# Designing a minibinder against very short patch repair endonuclease

Our target is the bacterial very short patch repair endonuclease.

Here is its sequence: MQSVRQKNTSAEFALRRELHARGLRYRIHVPVLTKPRRVADLAFSGLRVAVFVDGCFWHGCPQHATWPKQNAEFWRAKILANQQRDRDTDERLRAEGWKVVRVWAHEPAERAATKVATVVEKRREKLRA

And here is our starting minibinder: QDYRNYYYDRAFELLKDIDSLDEAIKYVSKLAEEFGDIDPDFKKSKNALKSLKESGFDAHFMVPSFVKIMLYDITEKLDEETLKKILDVLIELQ

Backbone model:
Amino acid sequence: MQSVRQKNTSAEFALRRELHARGLRYRIHVPVLTKPRRVADLAFSGLRVAVFVDGCFWHGCPQHATWPKQNAEFWRAKILANQQRDRDTDERLRAEGWKVVRVWAHEPAERAATKVATVVEKRREKLRA
Amino acid sequence: QDYRNYYYDRAFELLKDIDSLDEAIKYVSKLAEEFGDIDPDFKKSKNALKSLKESGFDAHFMVPSFVKIMLYDITEKLDEETLKKILDVLIELQ
Repeated sequence: MQSVRQKNTSAEFALRRELHARGLRYRIHVPVLTKPRRVADLAFSGLRVAVFVDGCFWHGCPQHATWPKQNAEFWRAKILANQQRDRDTDERLRAEGWKVVRVWAHEPAERAATKVATVVEKRREKLRA
Repeated sequence: QDYRNYYYDRAFELLKDIDSLDEAIKYVSKLAEEFGDIDPDFKKSKNALKSLKESGFDAHFMVPSFVKIMLYDITEKLDEETLKKILDVLIELQ
């Protein structure tokens, strides 16, 4: 159990809470690819829907433009490599029949949950057909 | 590549709940101490995280992603013997 002092303020936990309230059943930290190893933040594995909560820092969010200039080359390299890894992940997942949903960590949890729910429902309808 | 998935999973289980910059600095500093000569990115990461903390930038939101990025990087480039030693260090820090 997490410390009683720390409220769940992460975008991932807020999204999970919203999805749970809507009756959506998800798994967390799911290895959706094994070669290479890639882990989705949430997944609806039976429907092959993978959900990633993208941190604002690693995707160049303007709201955090005031980050320090020290080690700028290090941070830029890490951000670019992460963006490329995300692109590779999405391509590989789609080739295996997955739907990929990426939401920003700064998005209101209700909006992010609606985006996920819409994809899940469309996937359910498609698989019934 | 079975060992790369194994060490990724083991290390991720130990680190998945870290979401404070202080905790990230604790782990990365130890890795830089023990393995900095093998992979200089540990020392660079330590310095970059410490600089971020000193700047007062609220980097709480970046820590879980940094852990995943670091684990992807080290499991792709380091050999099994080194990964085993890294896992031992992470276990001791728990």

All the structures and effects we discuss are computed rather than measured, and real binding may differ.

## Step 1: F12H + A48Y + E76F

The F12H + A48Y + E76F variant may well bind much less tightly than the start, our first running best. The prediction cannot place it reliably. Binder Ala48, in helix 3, sits against target Asn71, Phe74 and Trp75, so tyrosine perhaps has no room, though either other edit could contribute. We keep the start.

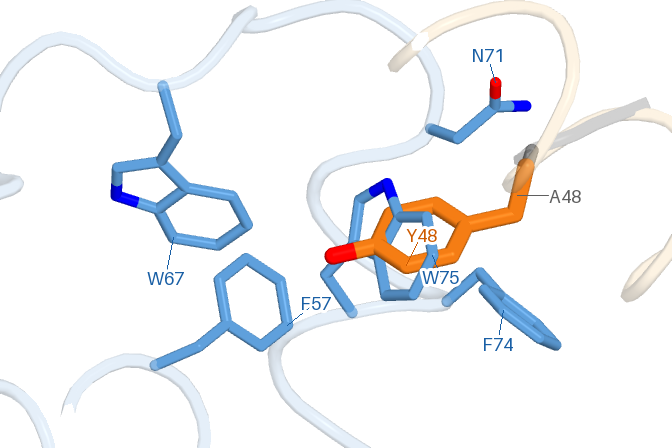
A48Y, overlaid on the earlier pose, with the old side chain gray, the new one orange and target residues, including Asn71, Phe74 and Trp75, blue. The close-ups each come from a single predicted structure, whose polar contacts are dashed; a bond that most other predictions lack is treated as absent in the text.

## Step 2: K44A + S65K

With K44A + S65K, predicted binding improves greatly. Binder position 44 still touches target Phe74, and position 65, in helix 4, still touches target Trp58. Nearby, binder Phe66 gains contact with target Trp75, while binder Lys68 meets target Val39 and hydrogen-bonds to its backbone. Helix 4 seems better seated, though we cannot say which edit is responsible. We carry both forward.

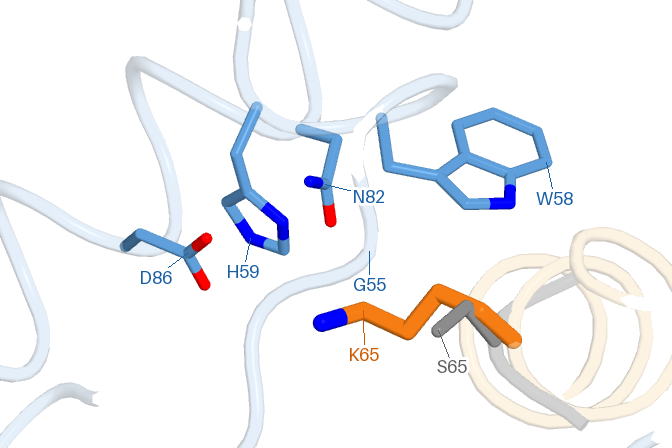
S65K beside target Trp58, Asn82 and Asp86.

## Step 3: L52I

Following L52I, the binder is predicted to hold less tightly. Both side chains reach from helix 3 to target Pro68 and Trp75, but elsewhere binder Lys68 loses its packing against target Val39, and binder Glu76 its salt bridge to target Arg38. Branching nearer the backbone may nudge the fit. Leucine stays.

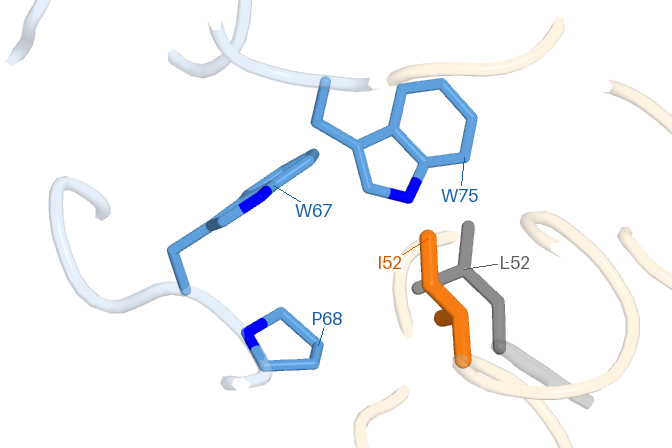
L52I beside target Trp67, Pro68 and Trp75.

## Step 4: D19I

Swapping in D19I is expected to leave affinity about the same. In this binder loop, aspartate has no regular partner, while isoleucine reaches target Arg5. So an added contact need not pay, and we keep the running best.

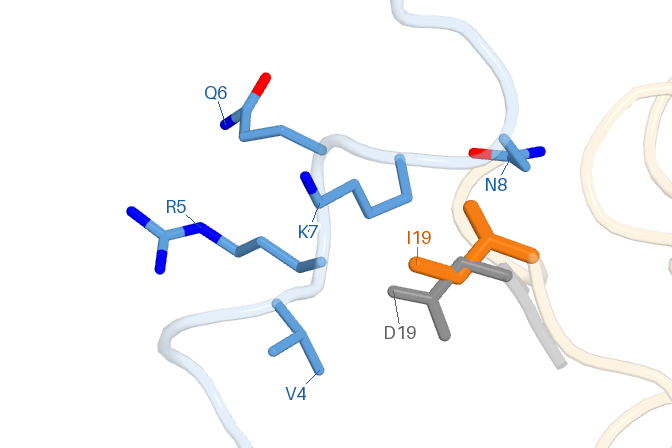
D19I near target Val4, Arg5 and Gln6.

## Step 5: D9I

With D9I, the design is expected to bind far less tightly. Binder Asp9, in helix 1, forms a salt bridge with target Arg37; isoleucine has no charge and finds no lasting contact. Binder Asn5 and Lys68 also lose their hydrogen bonds to the target backbone, suggesting that the charge pair anchors a wider region. We retain Asp9.

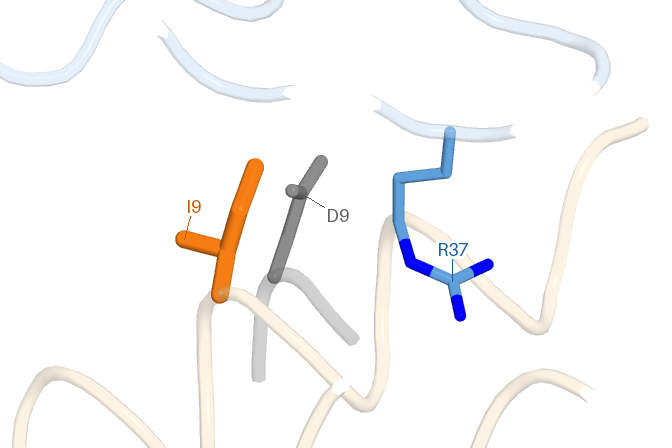
D9I beside target Arg37.

## Step 6: N5D + S51D + Y72F

Taken together, N5D + S51D + Y72F may well weaken binding greatly. Binder Asp51 keeps serine's contacts, but Asp5 loses the hydrogen bond to the backbone of target Thr34. Binder Phe72, lacking a hydroxyl, loses the bond to target Val39's backbone, along with packing against Arg38. Removing hydrogen-bond donors is a plausible cause. We take none of these edits.

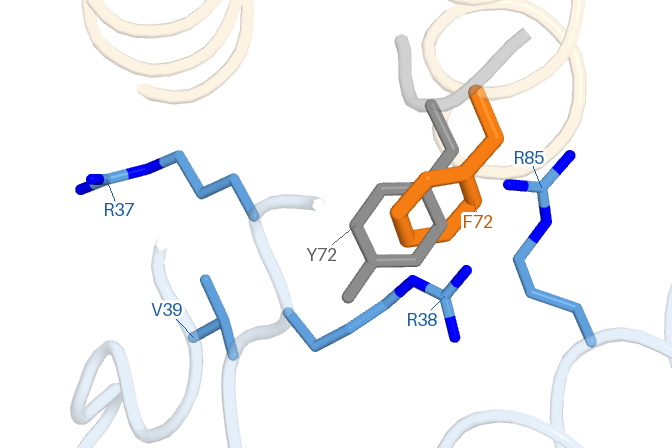
Y72F among target Arg38, Val39 and Arg85.

## Step 7: K16N + M62F + F66L

As for K16N + M62F + F66L, predicted binding suffers badly, and no dependable arrangement emerges. In the running best, binder Lys16 only grazes the target, whereas Met62 and Phe66 both nestle against target Trp58 and Trp75. Reshaping that pair may spoil a close fit, even though both stay hydrophobic. We drop the set.

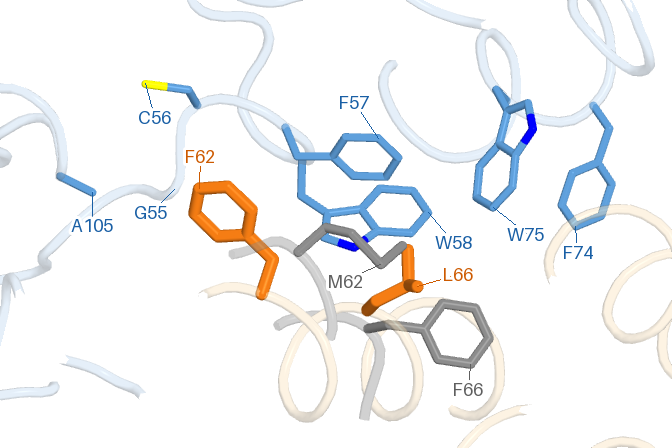
M62F + F66L with target Phe57, Trp58 and Trp75.

## Step 8: F57T + F61N + K68I

After F57T + F61N + K68I, modelled binding is much weaker. None of the new side chains holds a contact. Binder position 61 leaves target Lys7, and replacing binder Lys68 removes both a salt bridge to target Asp41 and the hold on Val39. That lysine is a likely contributor, though it is not tested alone. The running best stands.

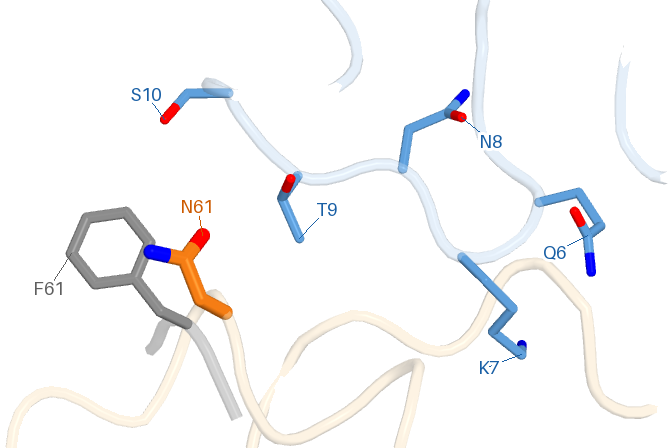
F61N near target Lys7, Asn8 and Thr9.

## Step 9: N5V

Introducing N5V is predicted to give a weaker binder. Valine, in helix 1, rests against target Thr34 and Arg37, but its side chain cannot make asparagine's hydrogen bond to the Thr34 backbone. Packing apparently does not repay that loss, so Asn5 stays.

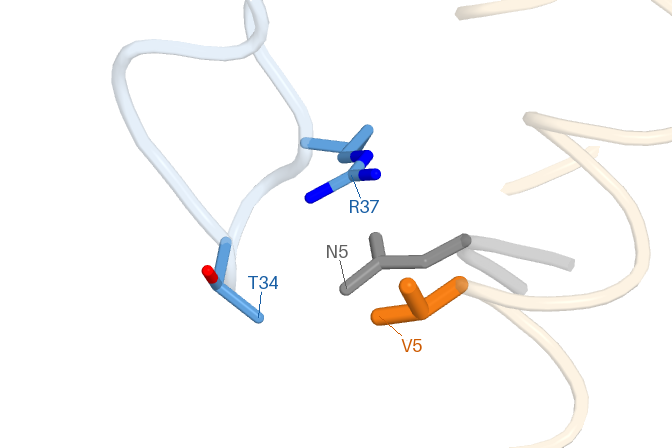
N5V beside target Thr34 and Arg37.

## Step 10: N5F + P64R

With N5F + P64R, we expect much looser binding. Binder Phe5 spreads over target Thr34, Lys35 and Arg37, and binder Arg64 hydrogen-bonds to the target backbone at Gln6 and Lys7. Yet the Thr34 hydrogen bond goes, and binder Tyr8, Phe12 and Leu49 all lose packing. The new contacts may pull the binder off better ones. We keep neither edit.

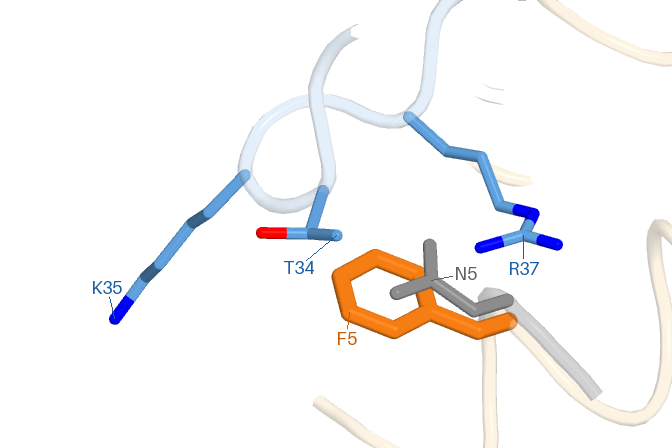
N5F against target Thr34, Lys35 and Arg37.

## Step 11: D9R + S45M

The D9R + S45M variant may well bind far more weakly than the running best, and its placement is uncertain. Binder Ser45 only brushes target Phe74 and Lys78, so methionine's role is unclear. Binder Arg9, however, would face the like charge of target Arg37, and repulsion would fit step 5. We discard both.

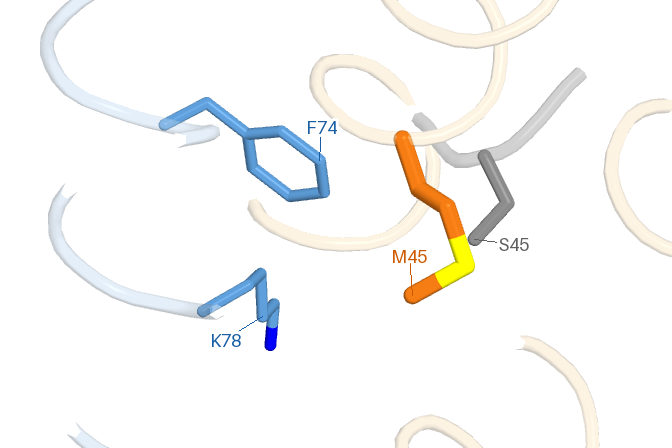
S45M near target Phe74 and Lys78.

## Step 12: P64I + Y72M

For P64I + Y72M, computed affinity falls sharply. Binder Ile64 loses proline's faint touch on target Thr9. Binder Met72 keeps target Arg85 but loses Arg38 and the Val39 hydrogen bond, just as phenylalanine does. This again suggests that tyrosine matters, although neither step isolates it. Both edits are dropped.

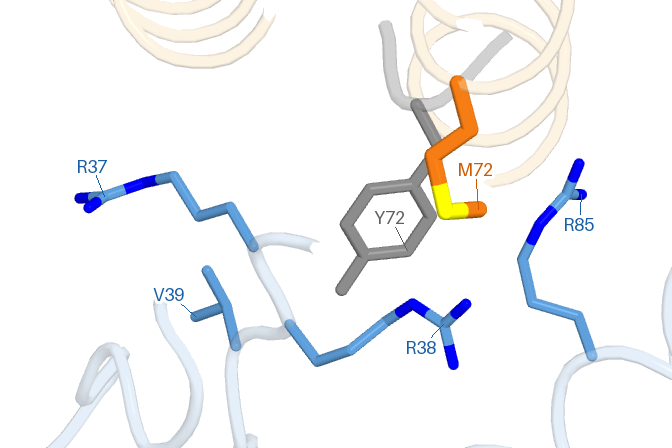
Y72M among target Arg38, Val39 and Arg85.

## Step 13: F57E + H60D + I69N

Following F57E + H60D + I69N, the design is predicted to bind more tightly. Binder positions 57 and 60 go from marginal contact to none that lasts. Binder position 69 trades packing against target Trp58 and Asn82 for a hydrogen bond to Asn82, and binder Lys65 now bonds there too. An amide may suit this polar patch, though the added negative charges could also help. All three go forward.

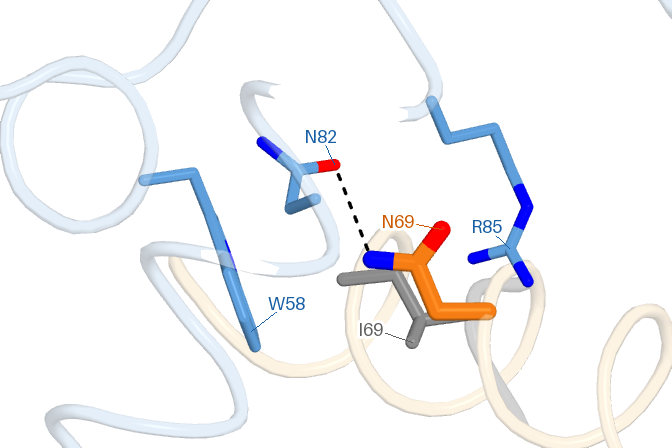
I69N beside target Trp58, Asn82 and Arg85.

## Step 14: A48M + K65R + K68R

Swapping in A48M + K65R + K68R is expected to leave a much weaker binder. The whole pose moves. Binder Met48 leaves target Asn71 and Phe74, binder Arg65 gives up target Trp58, Asn82 and a salt bridge with Asp86, and binder Arg68 pairs with target Glu12 instead of Asp41. Charge is conserved, so size and shape are the likely trouble. We keep the running best.

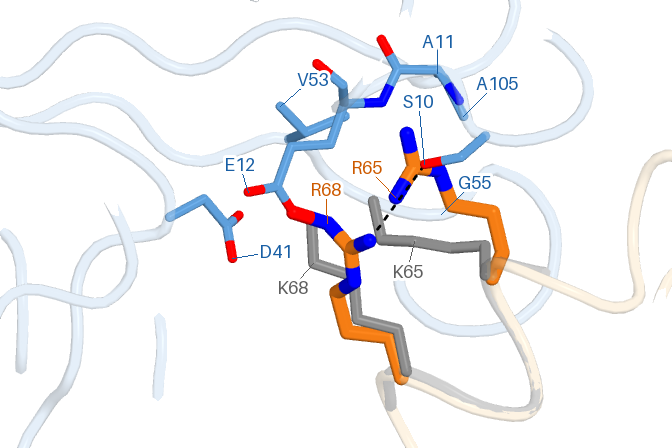
K65R + K68R, with the old binder overlaid on the new pose, near target Glu12, Asp41 and Gly55.

## Step 15: A44S + L49Y + S51V

With A44S + L49Y + S51V, expected affinity is far lower. In helix 3, Ser44 still touches target Phe74 and Tyr49 target Trp75, but Val51 cannot make serine's hydrogen bond to target Asn71. Binder Lys65 also loses its polar partners. The missing hydroxyl or the bulk at position 49 could be responsible; we adopt nothing.

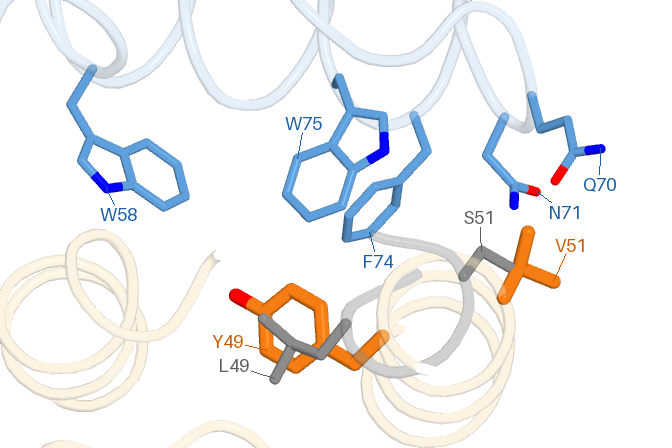
S51V + L49Y near target Gln70, Asn71 and Trp75.

## Step 16: A44E + N69I

Together, A44E + N69I may well loosen binding. Binder Glu44 still touches target Phe74. Restoring binder Ile69 exchanges a hydrogen bond for packing, and binder Lys65 loses its links to target Asn82 and Asp86. That supports our reading of step 13, although glutamate could share the cost. Ala44 and Asn69 stay.

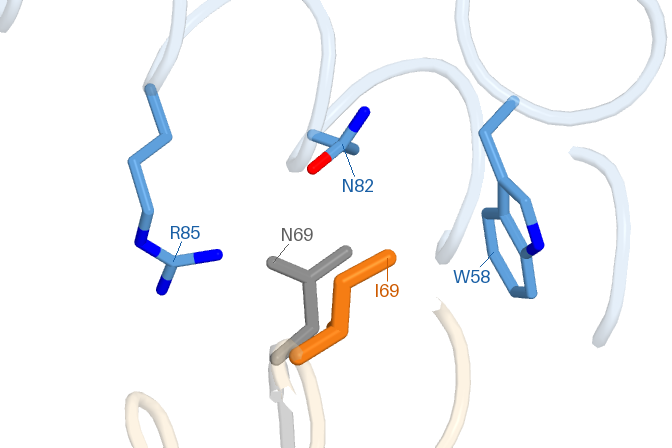
N69I beside target Trp58, Asn82 and Arg85.

## Step 17: K65Q + F66T + N69Y

With K65Q + F66T + N69Y, predicted binding suffers heavily. Each new side chain makes a hydrogen bond, reaching target His59, Trp58 and Asp86 respectively. But binder position 65 loses its salt bridge, and position 66 its packing against target Phe74 and Trp75. The gains seem too small to compensate, so we leave these edits behind.

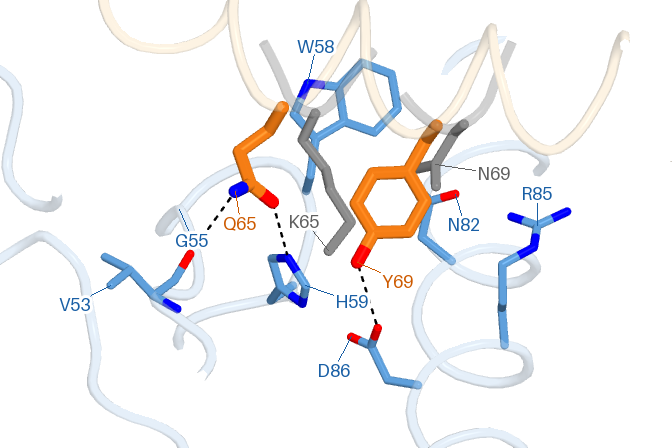
K65Q + N69Y among target Trp58, His59, Asn82 and Asp86.

## Step 18: Y8F

Following Y8F, the binder is predicted to hold more tightly. The ring in helix 1 still lies against target Arg37 and Val39. Binder Phe12 now reaches Val39 too, and binder Asn69 gains a hydrogen bond to target Arg85. Shedding a hydroxyl with no apparent target partner may let the helix settle closer. We keep this edit.

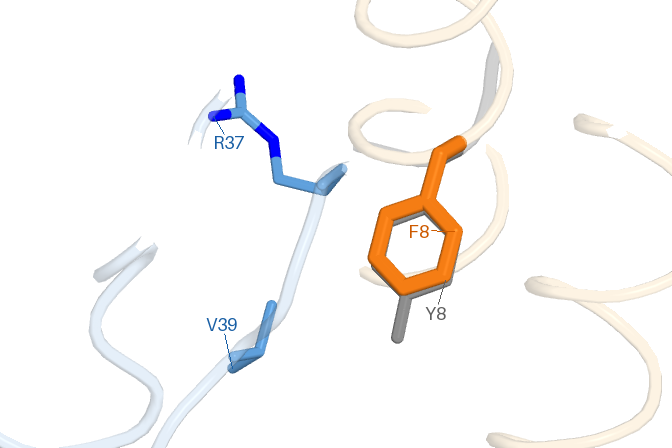
Y8F against target Arg37 and Val39.

## What this target wants

Our overall best carries Y8F + K44A + F57E + H60D + S65K + I69N and is predicted to bind far more tightly than the start.

Here is its sequence: QDYRNYYFDRAFELLKDIDSLDEAIKYVSKLAEEFGDIDPDFKASKNALKSLKESGEDADFMVPKFVKNMLYDITEKLDEETLKKILDVLIELQ

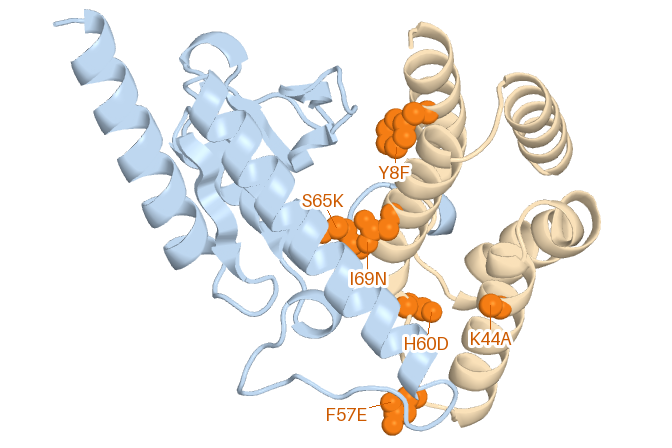
The final complex, with the target pale blue, the binder pale orange and side chains that differ from the start as orange spheres.

So what do the predictions favor? In binder helix 1, they favor an acid at position 9 facing target Arg37, asparagine at 5 for the target backbone, and phenylalanine over tyrosine at 8. Single edits support each of these, as well as leucine at 52.

The rest we infer from contacts and combined edits. Target Trp58, Phe74 and Trp75 appear to want closely fitted hydrophobic partners: alanines at binder positions 44 and 48, with Met62 and Phe66. Around them, the predictions favor binder lysines at 65 and 68 for target Asp86 and Asp41, and hydrogen bonds from binder Ser51, Asn69 and Tyr72.

They disfavor removing the charge at binder position 9, adding bulk at 48, and trading hydrogen bonds to the target backbone for extra packing.